Substitutions in an antibody Fv against a Bacteroidales glutaredoxin-like protein

The surface covered by the antibody Fv comprised part of a helix, a strand and neighbouring loops of the target, a TM0996/MTH895 family glutaredoxin-like protein from Bacteroidales. All structures and binding outcomes here are predictions, with no experimental measurements behind them.

Target sequence: MEIKVLGAGCAKCKTTYDLIQKVIDEHHLDVTLTKVEDIMEMLQYNIMATPAIVIDGVVRLKGYVPSTAEIEKLLGL

Starting design: VH: EVQLVQSGAEVKKPGSSVKVSCKASGYTFTNYDMHWVRQAPGQGLEWIGEIYPNPDDTKYNQKFKDRATLTVDKSTSTAYMELSSLRSEDTAVYYCARPLTVEDPGLIDVWGQGTLVTVSS VL: DIQMTQSPSSVSASVGDRVTITCKASQSIDDELAWYQQKPGKSPKLLIYKTGNLASGVPSRFSDSGSGTDFTLTISSLQPEDFATYFCQQGWDHPLTFGGGTKVEIK

The predicted pose of the binder on its target:
């Protein structure tokens, strides 16, 4: 499972990344988490709203910061 | 000039449905989310949900998930909100609203003029 | 859900008074907050967003402060057209939530 957090340094983006990393760590998940700040890579997904959460190439959330419960659901927990 | 023009006031009986329209102009309709918010008389504002028109992606306040349906007609730049199984407590002014920017859909800028929906027997 | 607690619920004030309204979020929303003015029978009007960003055409007597959980809106010298109800709104997460409103009335 590969998870990308798209967004260039906004507070929502940082918080989203940190929350996902925390859930990964707490559950000892074997997941690749990547922060994507490159605008050219973000345009490949046709995304204008950030942060965006992309799981295995599929956009799952954009423009908002998910709760811990939402993240657990996205990760199949 | 960005404008959101809503359909006129409605009087409905309990148990029926209402569908409110919101015609957008002055911007690229498919680039922005559209929010729906209501306000009961003398009360605060309550978010119903949002729709992103391209592709149609909806999010609902859990309170309304089973009764509200948000749709768009991209060819007419018109958003719709349908609320079913109406009750007297659904009496409110219903607003469509557009966010300030494409990038941050959570902060609302432009509001429609509002549509009063009255639910009475 | 993120609760937005707004106070006071009403304030009686005179023209020229300084009015301060507070909004408290139940969790950090960083600066993802907007303030609205609503007059009777009218839709809300955006005043300020993301702390310090005045909307177009909004007088400089309106200012705000805050980040995280505690936010304030200040009207430095109240004018007759400022008698209205004011709301805060968070844009951090779904559902979008609003403060309960503050009615500013003529004393």
């Amino acid at each position: 499972m590969e998870i990308k957090v798209l967004g260039a340094g906004c507070a929502k983006c940082k918080t989203t990344y940190d929350l996902i990393q925390k859930v990964i760590d707490e559950h000892h998940l074997d997941v690749t988490l990547t922060k994507v700040e490159d605008i050219m890579e973000m345009l490949q997904y046709n995304i204008m709203a950030t942060p965006a959460i992309v799981i295995d190439g599929v956009v799952r959330l954009k423009g908002y910061v998910p709760s811990t419960a939402e993240i657990e659901k996205l990760l199949g927990l | 000039e960005v404008q959101l023009v809503q359909s006129g006031a409605e009087v409905k009986k309990p148990g029926s449905s209402v569908k409110v329209s919101c015609k957008a102009s002055g911007y690229t309709f498919t680039n922005y989310d559209m929010h729906w918010v209501r306000q009961a008389p003398g009360q605060g504002l309550e978010w119903i949900g949002e729709i992103y028109p391209n592709p149609d992606d909806t999010k609902y306040n859990q309170k309304f998930k089973d009764r509200a349906t948000l749709t768009v007609d991209k060819s007419t730049s018109t958003a719709y909100m349908e609320l079913s199984s109406l009750r007297s407590e659904d009496t409110a002014v219903y607003y469509c609203a557009r966010p300030l920017t494409v990038e941050d859909p959570g902060l609302i800028d432009v509001w429609g003029q509002g549509t009063l929906v009255t639910v009475s027997s | 859900d993120i609760q937005m607690t707004q106070s006071p619920s009403s304030v009686s004030a005179s023209v020229g008074d300084r009015v301060t309204i507070t909004c408290k979020a139940s969790q950090s929303i960083d600066d993802e907050l907007a303030w609205y003015q609503q007059k009777p029978g009218k839709s809300p009007k955006l005043l300020i967003y993301k702390t310090g960003n005045l909307a177009s055409g909004v007088p400089s007597r309106f200012s705000d402060s805050g980040s995280g959980t505690d936010f304030t809106l200040t009207i430095s010298s109240l004018q007759p057209e400022d008698f209205a109800t004011y709301f805060c709104q968070q844009g951090w997460d779904h559902p979008l939530t609003f403060g309960g409103g503050t009615k500013v009335e003529i004393k």

Residues are numbered sequentially along each chain, and those of the binder are marked VH or VL. At the start, the VH CDR-H3 loop lay against target Met48 and Ala49, while CDR-H2 reached target Lys62. Both chains met target Lys12 and Tyr64, and VL CDR-L3 ran beside target Val65. Each design was made from, and compared with, the best design so far, termed the baseline.

Design 1. With tryptophan in place of VH Val102 and asparagine in place of VL Trp92, the complex was predicted to form less readily. The valine had rested on target Met48, and VL Trp92 had covered target Lys12, Thr15 and Val65. The variant could not be placed reliably, and the effects of the two substitutions could not be separated.

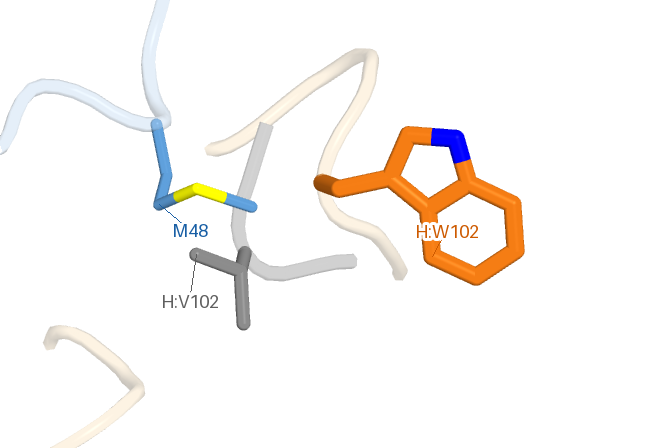
Tryptophan (orange) in place of VH Val102 (gray), overlaid on the baseline pose beside target Met48 (blue). The close-ups each come from a single predicted structure, whose polar contacts are dashed; the description keeps to bonds found in a majority of the models.

Design 2. Our model estimated that asparagine in place of VL Asp93, with tyrosine in place of VL His94, diminished binding. In CDR-L3, the aspartate had sat near the like charge of target Glu70, and the histidine against target Tyr64. Any benefit from removing the charge was apparently outweighed, but no dependable structure showed how.

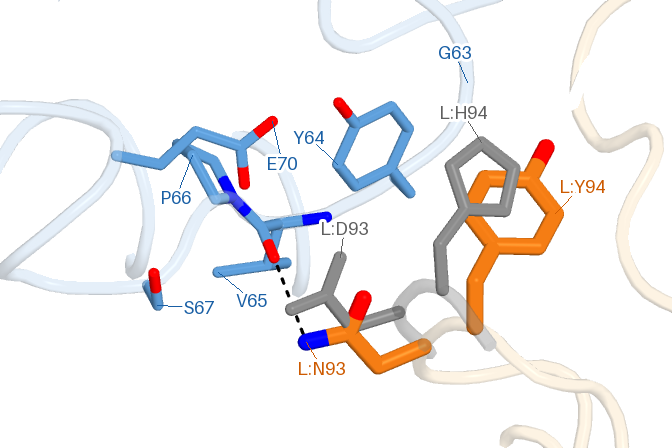
Asparagine and tyrosine in place of VL Asp93 and His94, with target Tyr64, Val65 and Glu70.

Design 3. Tryptophan in place of VH His35 gave weaker computed binding. This CDR-H1 histidine had only grazed target Tyr64. The variant's position was uncertain, though the larger ring may have lacked room.

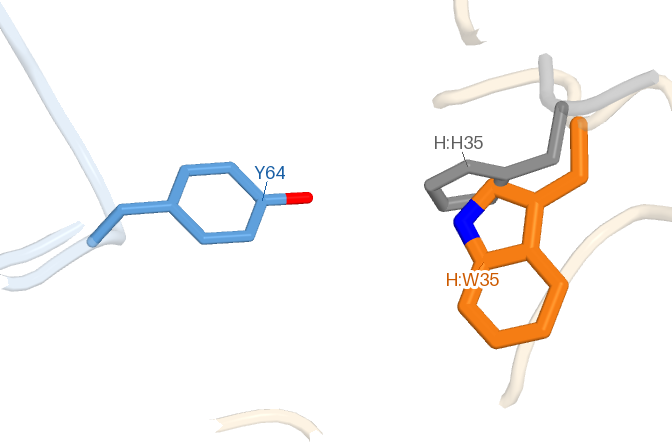
Tryptophan in place of VH His35, overlaid on the baseline pose near target Tyr64.

Design 4. The variant with aspartate in place of VH Tyr52 had higher predicted affinity than the baseline. The tyrosine in CDR-H2 had leaned on target Lys62, whereas the aspartate formed a salt bridge with it. A complementary charge appeared to suit this lysine better than an aromatic ring, and the substitution was carried forward.

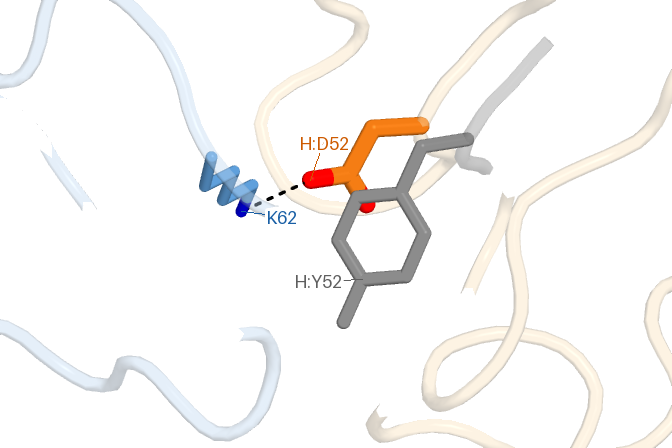
Aspartate in place of VH Tyr52, with target Lys62.

Design 5. With aspartate in place of VH Pro55, the modelled complex formed far less readily. The proline had made no persistent contact with the target, and the variant had no reliable pose, so contacts did not explain the loss. Proline restricts the backbone and may have held CDR-H2 in shape.

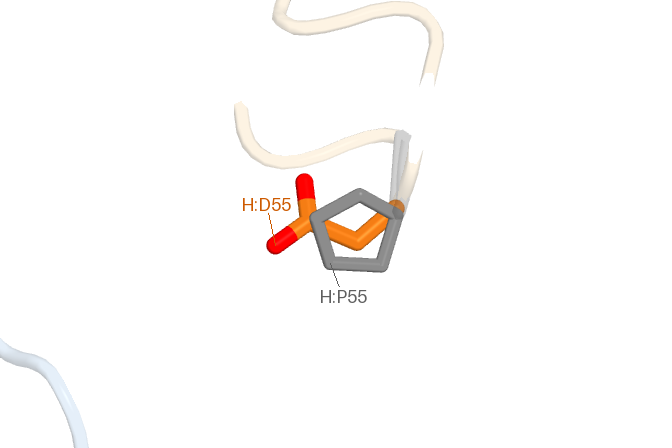
Aspartate in place of VH Pro55, overlaid on the baseline pose.

Design 6. Tyrosine in place of VL Trp92, with arginine in place of VL His94, was estimated to diminish binding greatly. Between them, the original residues had covered target Lys12, Thr15, Tyr64 and Val65. The new contacts could not be established; the smaller ring, the added charge or both could have been responsible.

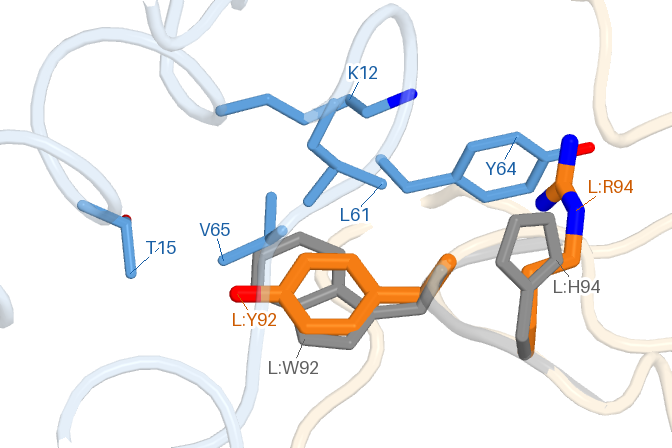
Tyrosine and arginine in place of VL Trp92 and His94, overlaid on the baseline pose with target Lys12, Thr15, Tyr64 and Val65.

Design 7. For phenylalanine in place of VL Glu32, computed binding was essentially unaltered. The CDR-L1 glutamate had both lain against target Lys12 and formed a salt bridge with it. Phenylalanine kept only the packing, so contact with the lysine's hydrocarbon stem may have offset the lost charge pair. The baseline retained glutamate.

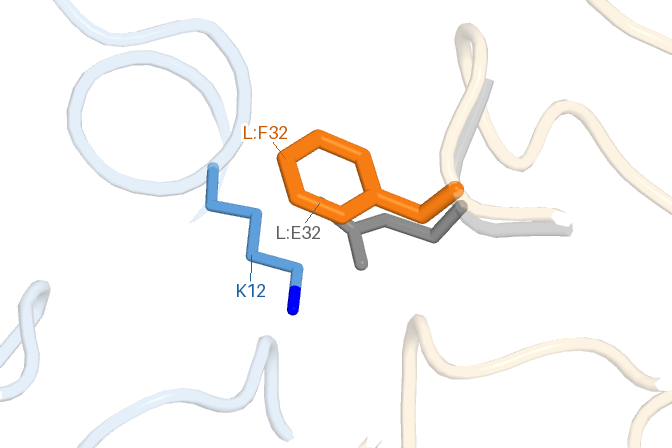
Phenylalanine in place of VL Glu32, with target Lys12.

Design 8. With methionine in place of VL Trp92, predicted affinity fell far below the baseline. The tryptophan had spanned target Lys12, Thr15 and Val65 while sharing a backbone hydrogen bond with that valine. No trustworthy pose emerged, but this single substitution suggested that a flexible hydrophobic chain could not replace the broad indole ring.

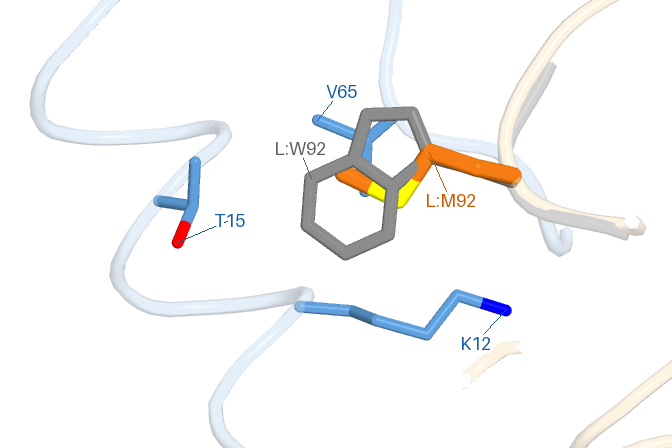
Methionine in place of VL Trp92, overlaid on the baseline pose with target Lys12, Thr15 and Val65.

Design 9. With threonine in place of VH Asp104, the complex was expected to form much less readily. The aspartate had made a salt bridge to target Lys12, which neutral threonine cannot supply. Because the variant's placement was unresolved, a change in CDR-H3 shape caused by the branched side chain was also plausible.

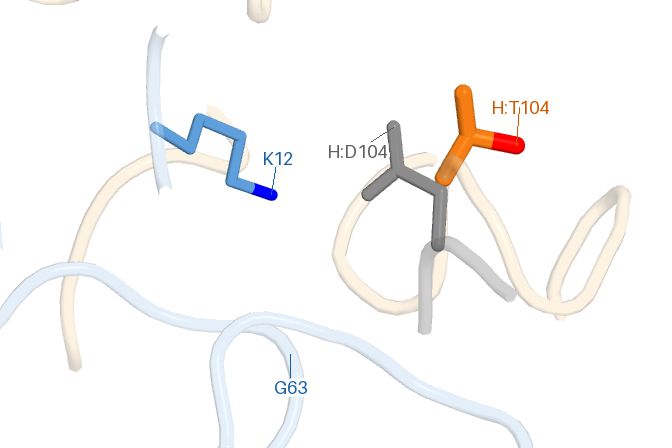
Threonine in place of VH Asp104, overlaid on the baseline pose with target Lys12 and Gly63.

Design 10. Our model estimated that leucine in place of VH Asp52, with glutamate in place of VL Asp30, sharply diminished binding. VH Asp52 had paired with target Lys62, while VL Asp30 had only brushed target Ala11. Loss of the salt bridge seemed the likelier cause, although the substitutions were not separated and the new pose was uncertain.

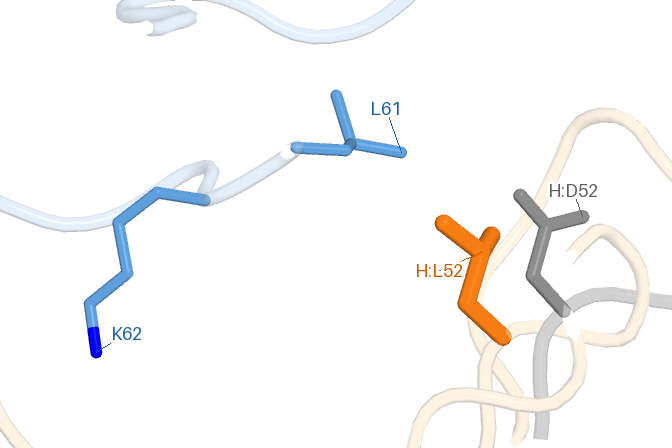
Leucine in place of VH Asp52, with target Leu61 and Lys62.

Design 11. Serine in place of VL Asp93 gave much tighter computed binding. The aspartate had touched target Val65 but held a negative charge near target Glu70. Serine instead formed a hydrogen bond to the backbone of target Val65, and neighbouring VL Trp92 gained contact with target Ala11. Relief of repulsion and the new bond probably both helped. This design became the baseline.

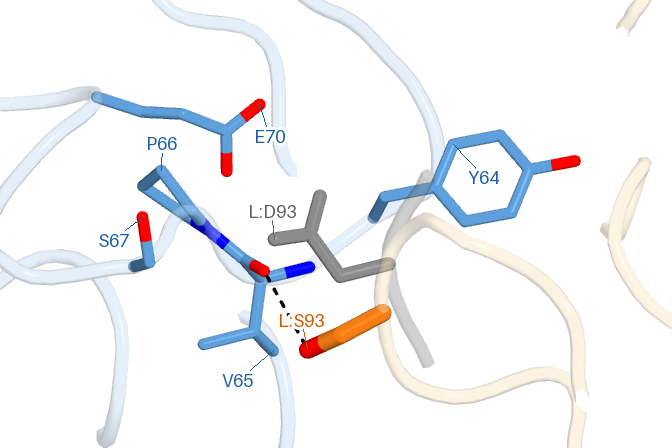
Serine in place of VL Asp93, with target Tyr64 through Ser67 and Glu70.

Design 12. The variant with histidine in place of VL Gly91 and leucine in place of VL His94 showed increased predicted affinity. VL His91 kept the backbone hydrogen bond to target Lys12, and VL Leu94 still lay against target Tyr64. The salt bridge from VH Asp104 to target Lys12 disappeared, and target Tyr64 lost a hydrogen bond from the VH Pro105 backbone and contact with VL Leu96. Leucine may have fitted the tyrosine ring better, but the contacts did not account for the gain, and neither substitution could be credited alone. Both were carried forward.

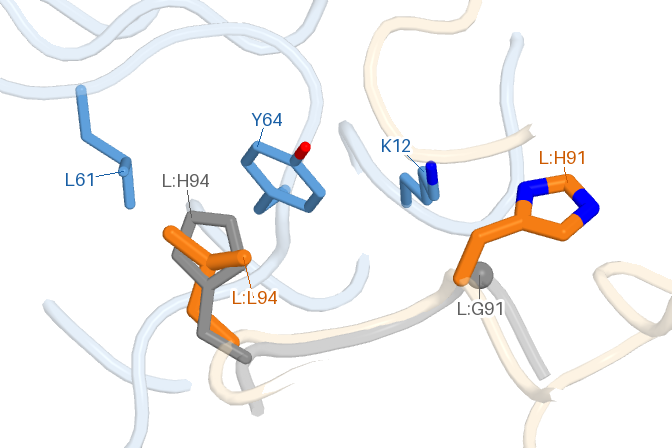
Histidine and leucine in place of VL Gly91 and His94, with target Lys12, Leu61 and Tyr64.

Design 13. With phenylalanine in place of VH Asp33, the complex was predicted to form about as readily. The CDR-H1 aspartate had lacked a consistent partner on the target, whereas the ring reached target Lys62. The extra contact seemed to add little at a lysine already paired with VH Asp52, and the substitution was not retained.

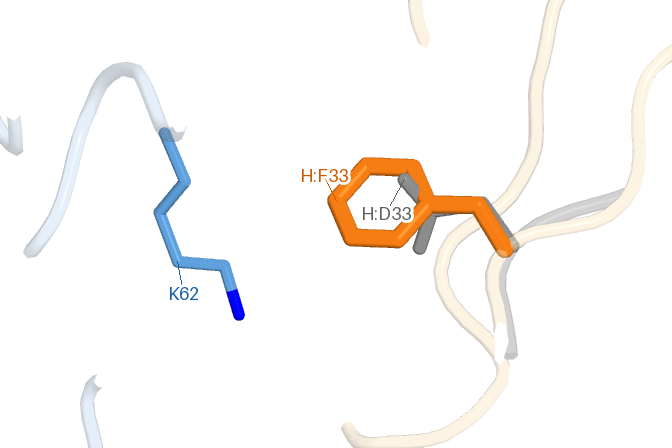
Phenylalanine in place of VH Asp33, with target Lys62.

Design 14. Methionine in place of VL Trp92, with isoleucine in place of VL Leu94, was estimated to reduce binding greatly. Methionine preserved the backbone hydrogen bond and packing with target Val65 but did not cover target Ala11, Lys12 or Thr15. VL Asp30 also left target Ala11, and VL His91 lost its bond to target Lys12. Isoleucine still met target Tyr64. Together with design 8, this pointed to loss of the indole's hold on the helix as the main cause.

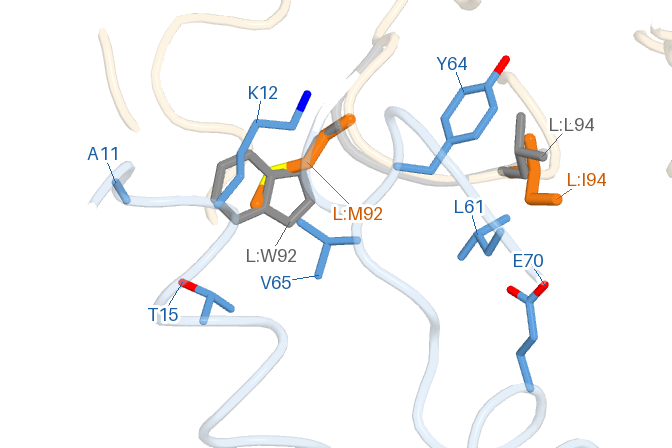
Methionine and isoleucine in place of VL Trp92 and Leu94, with target Ala11, Lys12, Thr15, Tyr64 and Val65.

Design 15. For arginine in place of VL Leu94, computed binding was weaker. Arginine remained against target Tyr64, but that tyrosine lost its hydrogen bond with VH Glu50 and its packing with VH Glu50 and Pro105. The long, charged side chain probably disturbed this cluster, at a cost that the restored salt bridge between VH Asp104 and target Lys12 did not offset.

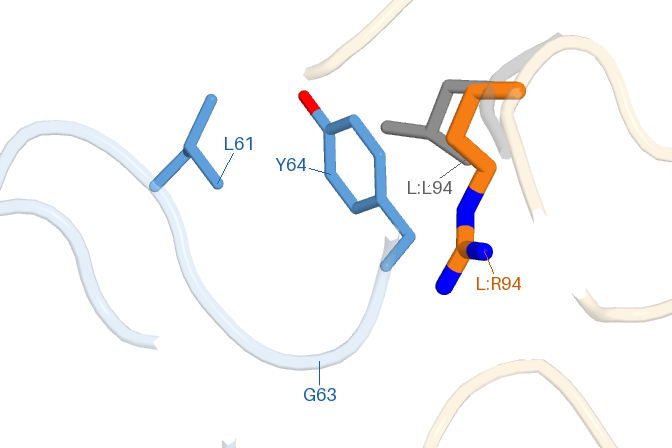
Arginine in place of VL Leu94, with target Leu61, Gly63 and Tyr64.

Design 16. With asparagine in place of both VH Asp52 and VH Gly106, predicted affinity dropped far below the baseline. VH Asn52 scarcely reached target Lys62, ending the salt bridge. VH Asn106 bonded to the backbone of target Gly63, replacing the glycine's backbone hydrogen bond to target Tyr64. That tyrosine again lost VH Glu50 and Pro105, although VH Lys59 gained a salt bridge to target Glu70. Either substitution could have contributed to the decline.

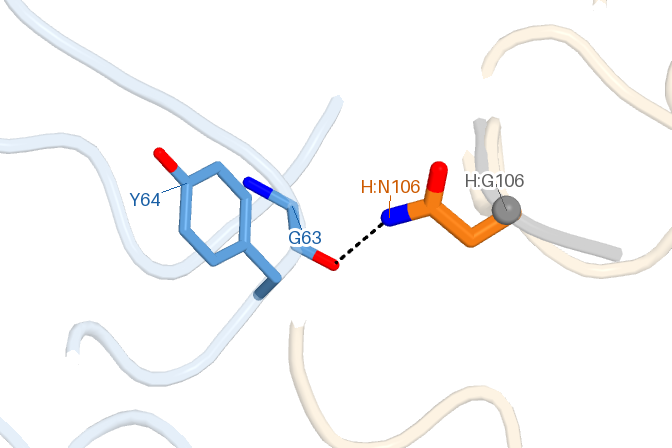
Asparagine in place of VH Gly106, with target Gly63 and Tyr64.

The best design overall was design 12, which carried VH Asp52 and VL His91, Ser93 and Leu94. It was predicted to bind far better than the start, and its interface was modelled with confidence.

Final design: VH: EVQLVQSGAEVKKPGSSVKVSCKASGYTFTNYDMHWVRQAPGQGLEWIGEIDPNPDDTKYNQKFKDRATLTVDKSTSTAYMELSSLRSEDTAVYYCARPLTVEDPGLIDVWGQGTLVTVSS VL: DIQMTQSPSSVSASVGDRVTITCKASQSIDDELAWYQQKPGKSPKLLIYKTGNLASGVPSRFSDSGSGTDFTLTISSLQPEDFATYFCQQHWSLPLTFGGGTKVEIK

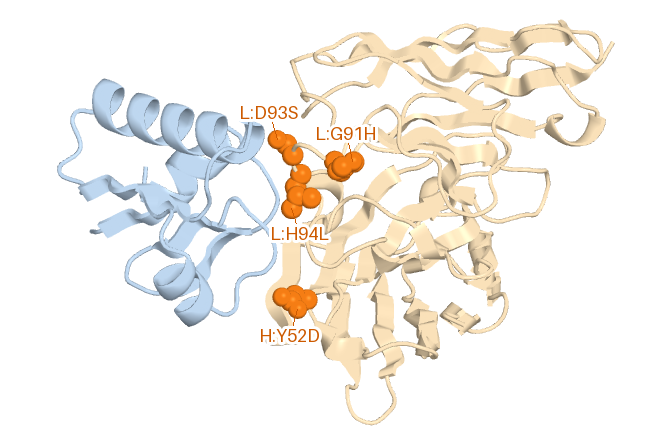
The final complex, with the target in pale blue, the binder in pale orange and the substituted side chains as orange spheres.

The predictions favored tryptophan at VL 92, spanning the target helix and Val65, followed by a small, neutral hydrogen-bonding serine at VL 93. They also favored aspartate at VH 52, opposite target Lys62. Target Tyr64 was best surrounded by VH Glu50, Pro105 and Gly106 and a hydrophobic leucine at VL 94, whose gain was seen only together with VL His91. Near target Lys12, VL 32 accepted glutamate or phenylalanine, while VH 104 preferred aspartate to threonine even though its salt bridge was absent from the best design. The predictions argued against smaller side chains at VL 92, a negative charge beside target Glu70, arginine at VL 94, tryptophan at VH 35 and aspartate in place of VH Pro55.